# Redesigning a nanobody against a bacterial four helix bundle protein

The target is a four helix bundle protein from bacteria. Its modelled binding site is mostly helical, with exposed hydrophobic side chains among charged and polar ones. All structures and binding outcomes here are computed predictions, not laboratory measurements.

Target sequence: MFDFENLEVYKKAKAFNAAVNRSVLRIETLDGVTKNQLRRASLSIVLNIAEGTSRFSKPDRRNFCVIARGSVFECVAVFDILKDNGQLSPEEFTTLYATAEEMSKMLFAMIRNLEN

Starting nanobody: QGQLVESGGGLVQPGGSLRLSCADAGSIEDLIFQAWYRQAPGKERELVARIAYNGVIFYADFVKGRFTISRDNAKSTLYLQMNSLKPEDTAMYYCARIEPSDSGYETYWGQGTRVTVSA

Modelled complex:
């Protein structure tokens, strides 16, 4: 596995976190509890990818990718609820969902490559 | 910013047990991770165990099965139960807290507690 692959998913995770901060966390009707959960979940993606790239142990690297991917799912679940509540527009949801799906696929490929 | 205070280190024989504690005054609402790191003389600091805001736990490959991380939110305390200790576990053990900040995130460290495993 090349460092370049890890850098690409890391860049997407950072961009995703920035997008969440710019659009979702600024929603006027968003309660503080949901805001904190989303802020922490989106940052967790970035931090777990970064930690995994610094590891020599394949099982450790894989575990960080699994945890990061779980945080992607958590974010999407929150977006889905906000969309259903009318707090996130269908257009904003579609954009965030596409980025999340791309990250999930990249993380899944990394997880598969680290199983052997 | 939180202050972290470790305790519970000491001298123990191989095969023995210790329970490390970390008093963490930081807000639970801002917590991303709490972690235990260790640093042996002449070696780099390494992650031992980490618990996330949502309860997901990570253990480094070398400590699985011997150590248990836990958190008591009511007491604002992080624990590391260390069993079946080996001489190679000898190190300074640090509590760490990661939370969001204006620059993205920040890591806060305690001063550490010494663990020595020898006959």

Numbering runs sequentially along each chain, without an antibody scheme. Initially, the binder's CDR1 loop lies against target Arg40, Leu43, Ser44 and Leu47. CDR2 reaches target Asn48, Phe64, Glu74 and their neighbours, while CDR3 meets target Arg39, Leu43 and Leu47. Each design changes the best binder so far, called the parent sequence.

## 1. Gly104 to Asp, Tyr105 to Arg

These CDR3 changes bring a predicted regression from the parent sequence. Binder Gly104 originally grazes target Leu43, and Tyr105 rests on target Leu47. The variant cannot be placed reliably, perhaps because charges suit those leucines poorly.

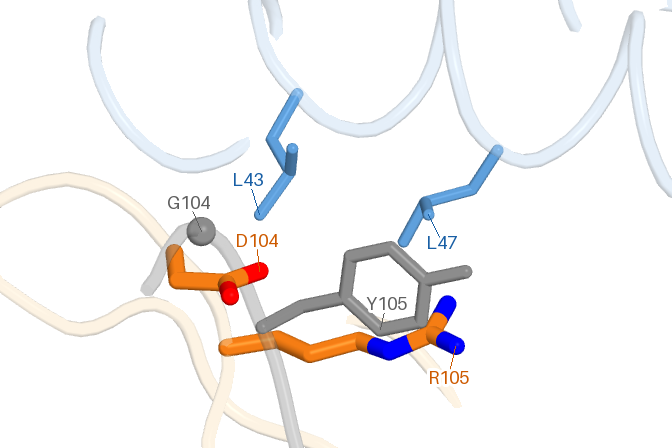
Gly104 to Asp and Tyr105 to Arg, with old side chains gray, new ones orange, and target Leu43 and Leu47 blue. Only one of the repeated predictions is pictured each time, with dashes for its possible hydrogen bonds; the text goes by what most predictions agree on, which may be fewer bonds.

## 2. Leu31 to Gln, Phe33 to Tyr

For this CDR1 pair, predicted binding is lower. In the parent sequence, Leu31 makes a backbone hydrogen bond to target Arg40, and Phe33 covers target Ser44 and Leu47. Both replacements add polarity, but with no dependable pose, neither can be singled out.

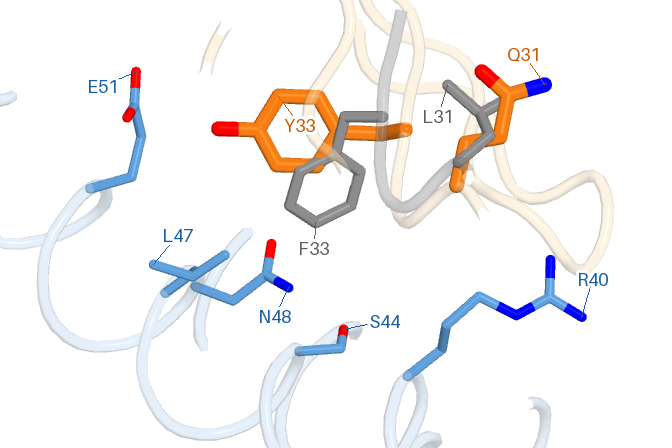
Leu31 to Gln and Phe33 to Tyr, near target Arg40, Ser44 and Leu47.

## 3. Phe33 to Thr, Phe58 to Arg

With these changes in place, the modelled binder appears to underperform the parent sequence. It gives up one ring against target Leu47 and another, in CDR2, against target Asp60, Asn63 and Phe64. Its placement is uncertain, though lost aromatic packing is a plausible cause.

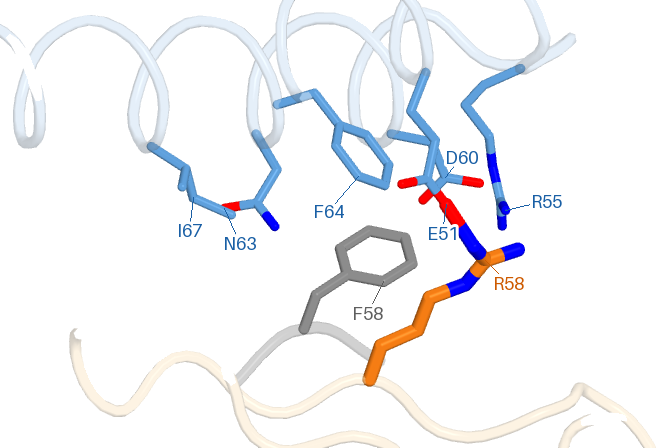
Phe58 to Arg, near target Asp60, Asn63 and Phe64.

## 4. Ile28 to Val, Arg50 to Lys

This design is a computed step back. Binder Ile28 bonds to target Arg40 through backbone, while Arg50 in CDR2 hydrogen bonds to target Asn48 and touches Phe64. No clear pose emerges afterwards; lysine may lack arginine's reach and bonding geometry.

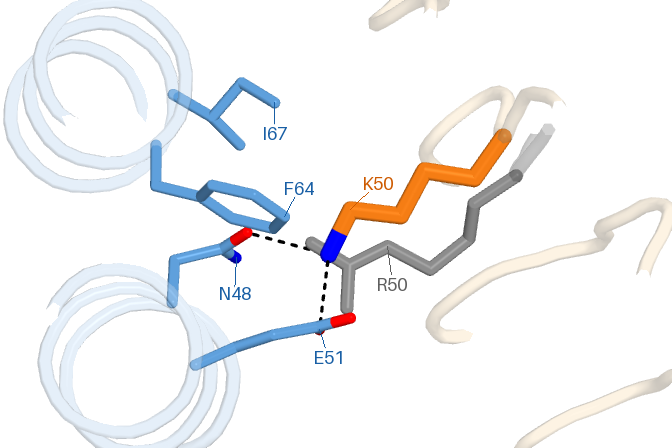
Arg50 to Lys, near target Asn48 and Phe64.

## 5. Pro100 to Leu

For Pro100 to Leu, predicted binding is higher. The CDR3 proline contacts target Arg39 and Leu43, whereas leucine lies against target Asn36, Arg39 and Arg40. Binder Glu29 gains backbone hydrogen bonds to target Asn36 and Arg40, and binder Asp30 bonds to that same asparagine, although CDR1 loses packing on target Leu43 and Ser44.

Replacing rigid proline may let both loops settle against this end of the helix. Leu100 is carried forward.

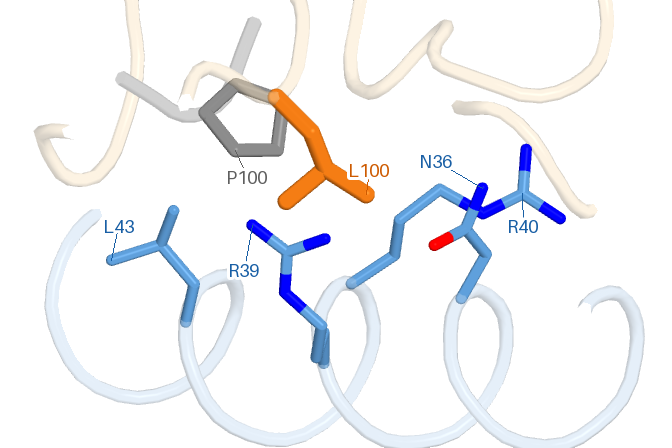
Pro100 to Leu, near target Asn36, Arg39, Arg40 and Leu43.

## 6. Asp30 to Pro, Tyr53 to Phe

With this pair, the binder is predicted to fall far below the parent sequence. Proline cannot reproduce Asp30's hydrogen bond to target Asn36, and phenylalanine lacks the hydroxyl that lets Tyr53, in CDR2, bond to target Glu74. The resulting complex is too uncertain to interpret.

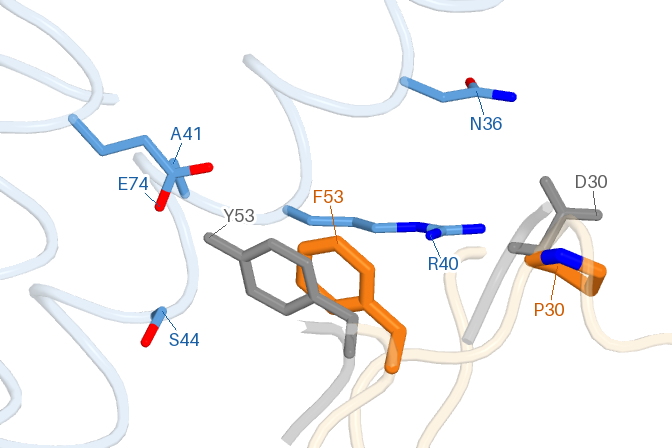
Asp30 to Pro and Tyr53 to Phe, near target Asn36, Arg40 and Glu74.

## 7. Tyr53 to Ser, Val56 to Ile

These CDR2 changes bring a large predicted regression. Binder Tyr53 normally nestles against target Arg40, Ala41 and Glu74, and binder Val56 against target Ile67. No trustworthy pose remains, and serine is probably too short to fill the tyrosine's space.

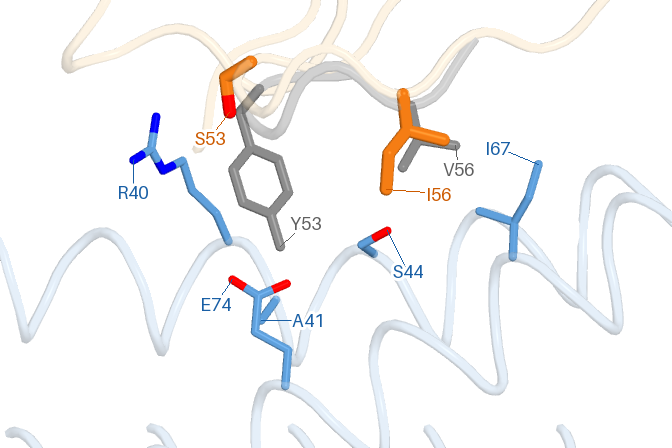
Tyr53 to Ser and Val56 to Ile, overlaid on the earlier pose near target Arg40, Ile67 and Glu74.

## 8. Tyr53 to Phe

For Tyr53 to Phe alone, computed binding is lower. The ring still leans on target Arg40, but loses the hydrogen bond to Glu74 and the packing on Ala41 and Glu74. Since only the hydroxyl is removed, it likely anchors the ring there.

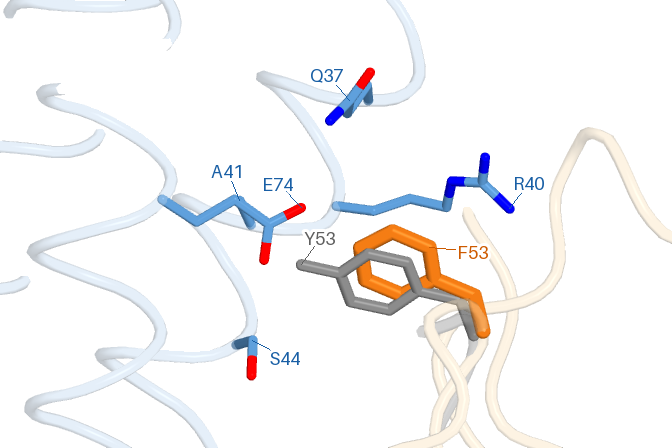
Tyr53 to Phe, near target Arg40, Ala41 and Glu74.

## 9. Asp30 to Asn, Gln34 to Leu

With these CDR1 changes, the modelled binder appears to outbind the parent sequence. Asp30's hydrogen bond to target Asn36 gives way to faint contact with target Asn36 and Arg40, while binder position 34 has no consistent contact before or after. The contacts do not explain the gain. Both changes are kept.

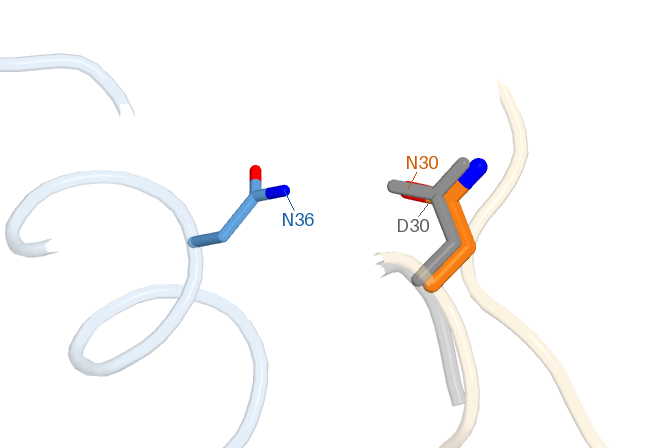
Asp30 to Asn, near target Asn36.

## 10. Ile32 to Leu

This change makes essentially no predicted difference. The CDR1 isoleucine brushes target Arg40, Leu43 and Leu47, while leucine settles on Arg40. Binder Tyr53 gains packing on target Ala41, but backbone hydrogen bonds to target Asn36 and Arg39 disappear, possibly an even trade. Ile32 stays.

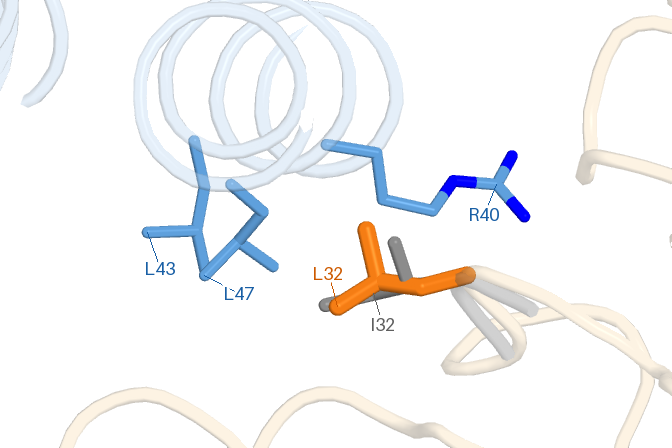
Ile32 to Leu, near target Arg40, Leu43 and Leu47.

## 11. Phe58 to Tyr, Leu100 to Phe

For this pair, predicted binding is much lower. In the parent sequence, Phe58 fits against target Asp60, Asn63, Phe64 and Ile67, and Leu100 against target Arg39 and Arg40. The variant finds no convincing position; either site may resist extra bulk.

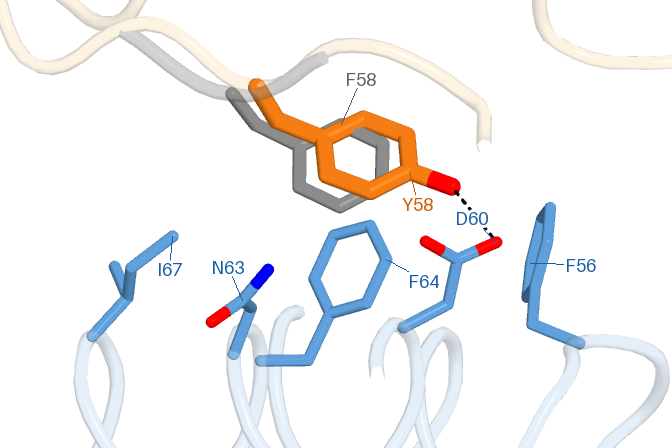
Phe58 to Tyr, near target Asp60, Asn63, Phe64 and Ile67.

## 12. Ile28 to Asp, Ile98 to Thr

With both isoleucines replaced, the binder is expected to outbind the parent sequence. Position 28 in CDR1 keeps its backbone hydrogen bond to target Arg40, while position 98 in CDR3 loses a marginal touch on target Leu47. Aspartate might complement the target's arginines, but no new contact accounts for the gain. Both changes are carried forward.

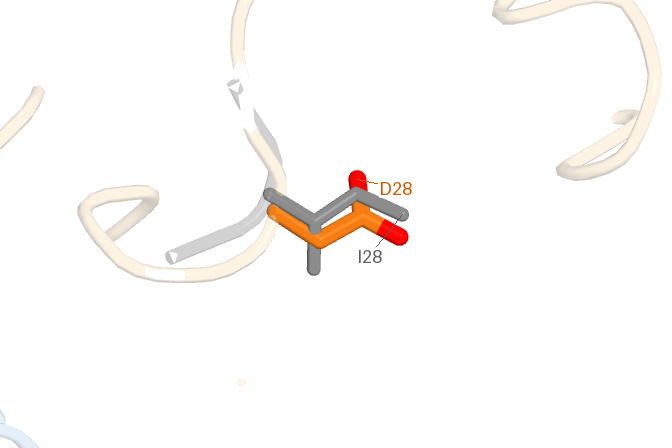
Ile28 to Asp, with no target residue close enough to draw.

## 13. Tyr53 to Met

This change is a large computed regression, leaving no reliable pose. Flexible methionine offers neither the flat ring that meets target Arg40 and Ala41 nor the hydroxyl that bonds to Glu74, suggesting that both features matter.

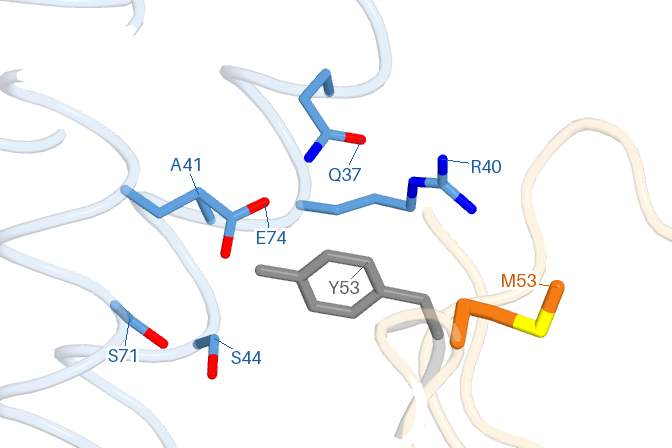
Tyr53 to Met, overlaid on the earlier pose near target Arg40, Ala41 and Glu74.

## 14. Phe33 to Arg, Tyr53 to Lys

For these changes, predicted binding is far lower. The rings facing target Leu47 and Arg40 become flexible, positively charged chains whose placement is unresolved. Lost packing and repulsion from target Arg40 could both contribute.

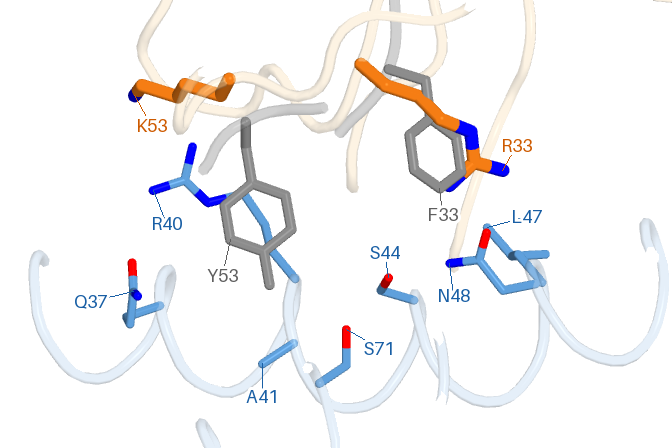
Phe33 to Arg and Tyr53 to Lys, overlaid on the earlier pose near target Arg40 and Leu47.

## 15. Tyr105 to Arg

With Arg105 in place, the modelled binder appears to underperform the parent sequence greatly. Tyrosine's packing on target Leu43 and Leu47 gives way to a salt bridge with target Glu51, and the pose shifts. Binder Phe33 moves from target Leu47 to Ile67, and binder Glu29 loses its backbone bonds to target Asn36 and Arg40. Binder Arg50 pairs with target Asp60 but approaches the target's like-charged Arg55. The new salt bridges apparently cannot repay the disruption.

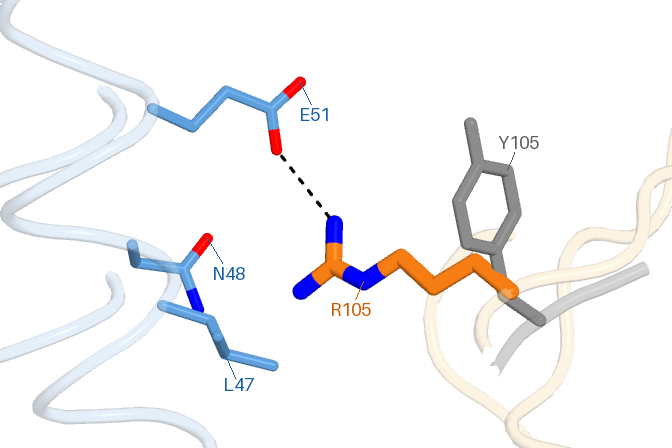
Tyr105 to Arg near target Leu47, Asn48 and Glu51, with the old binder overlaid on the new pose.

## 16. Asn30 to Val, Arg50 to Tyr

This design is a steep predicted decline. In the current parent sequence, Asn30 hydrogen bonds to target Asn36, and Arg50 to target Asn48. Valine's side chain cannot hydrogen bond and tyrosine has a different shape, so both links may fail, though no credible pose confirms it.

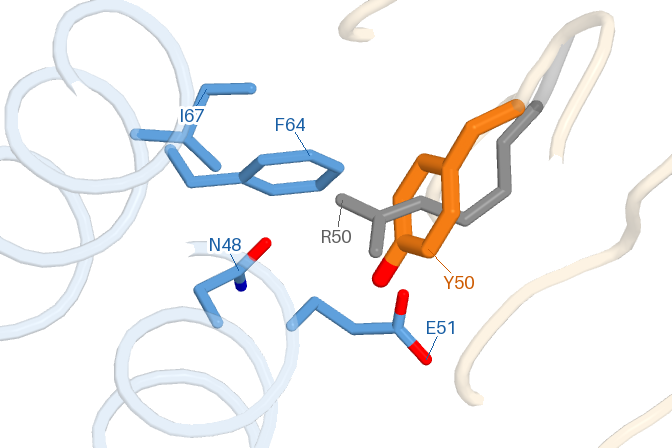
Arg50 to Tyr, overlaid on the earlier pose near target Asn48 and Glu51.

## 17. Phe33 to Tyr, Phe58 to Arg

For this combination, computed binding is much lower. The two phenylalanines cover target Leu47 and the patch around target Phe64 and Ile67. The new arrangement is uncertain, but more polar replacements probably suit these hydrophobic surfaces poorly.

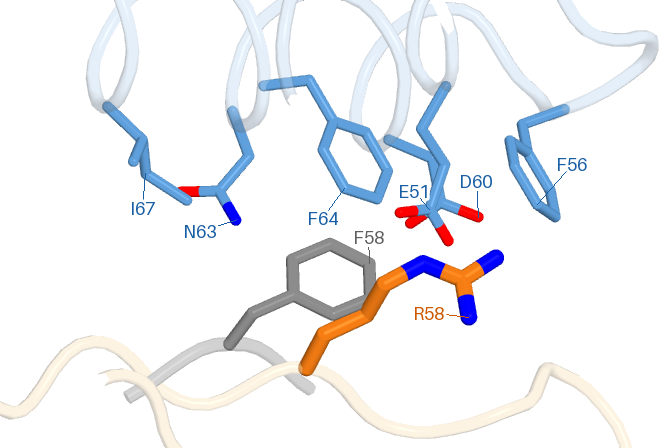
Phe58 to Arg, near target Asp60, Phe64 and Ile67.

## 18. Ser101 to Thr, Tyr105 to Ser

With these CDR3 changes, the modelled binder appears roughly to match the parent sequence. Ser105 only skims target Leu43 and Leu47, which tyrosine covers. Perhaps in compensation, position 101 goes from light contact to a backbone hydrogen bond with target Arg39, and binder Ile32 gains packing on target Leu47. Neither change is kept.

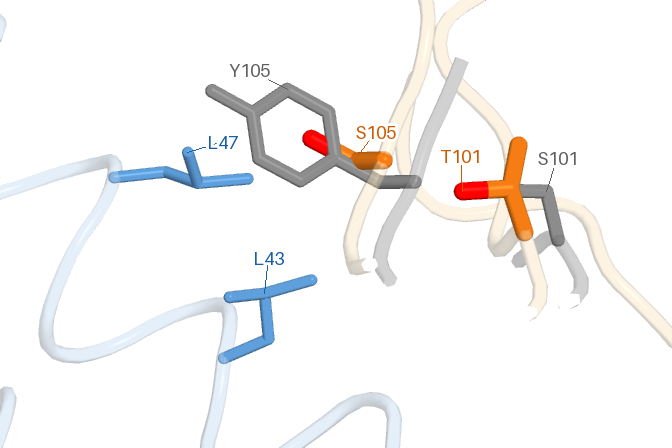
Ser101 to Thr and Tyr105 to Ser, with target Leu43 and Leu47.

## 19. Ser101 to Trp, Gly104 to Leu

These changes bring a large predicted regression. The small original residues just reach target Arg39 and Leu43, respectively, and the variant has no well-defined pose. Added bulk or the loss of glycine's flexibility may distort CDR3.

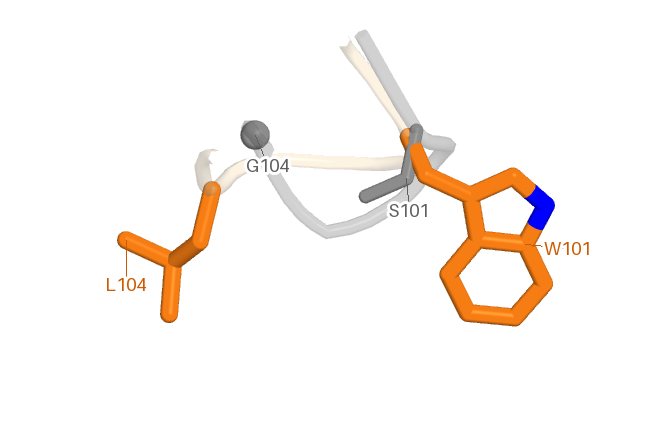
Ser101 to Trp and Gly104 to Leu, overlaid on the earlier pose with no target residue close enough to draw.

## What this target wants from a binder

Design 12 is the best overall, combining Ile28 to Asp, Asp30 to Asn, Gln34 to Leu, Ile98 to Thr and Pro100 to Leu. Its predicted binding is far better than the starting nanobody's, and its interface is modelled with moderate confidence.

Final nanobody: QGQLVESGGGLVQPGGSLRLSCADAGSDENLIFLAWYRQAPGKERELVARIAYNGVIFYADFVKGRFTISRDNAKSTLYLQMNSLKPEDTAMYYCARTELSDSGYETYWGQGTRVTVSA

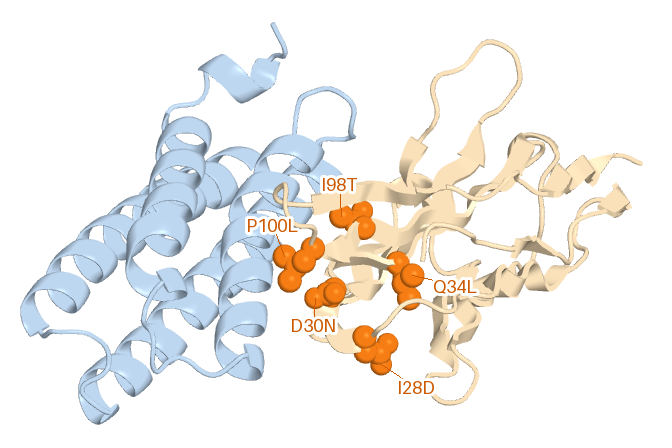
The final complex, with the target pale blue, the binder pale orange, and side chains that differ from the start as orange spheres.

The predictions favor tyrosine at binder position 53, with its ring against target Arg40 and Ala41 and its hydroxyl bonded to Glu74. They also favor leucine over proline at binder position 100, beside target Arg39 and Arg40.

Paired changes give less direct support for keeping binder Phe33 on target Leu47, binder Phe58 on the target's Phe64 patch, and binder Arg50 bonded to target Asn48. CDR1 holds target Asn36 and Arg40 largely through backbone hydrogen bonds. In the binder, Asn30 with Leu34, and Asp28 with Thr98, are favored as pairs, with individual contributions unknown.

The predictions argue against replacing binder Tyr53, making the binder's two interface phenylalanines more polar, or enlarging its positions 101 and 104 together. Binder position 105, facing the target's leucines, accepts tyrosine, or serine alongside Thr101, but arginine is disfavored there even when it forms a salt bridge.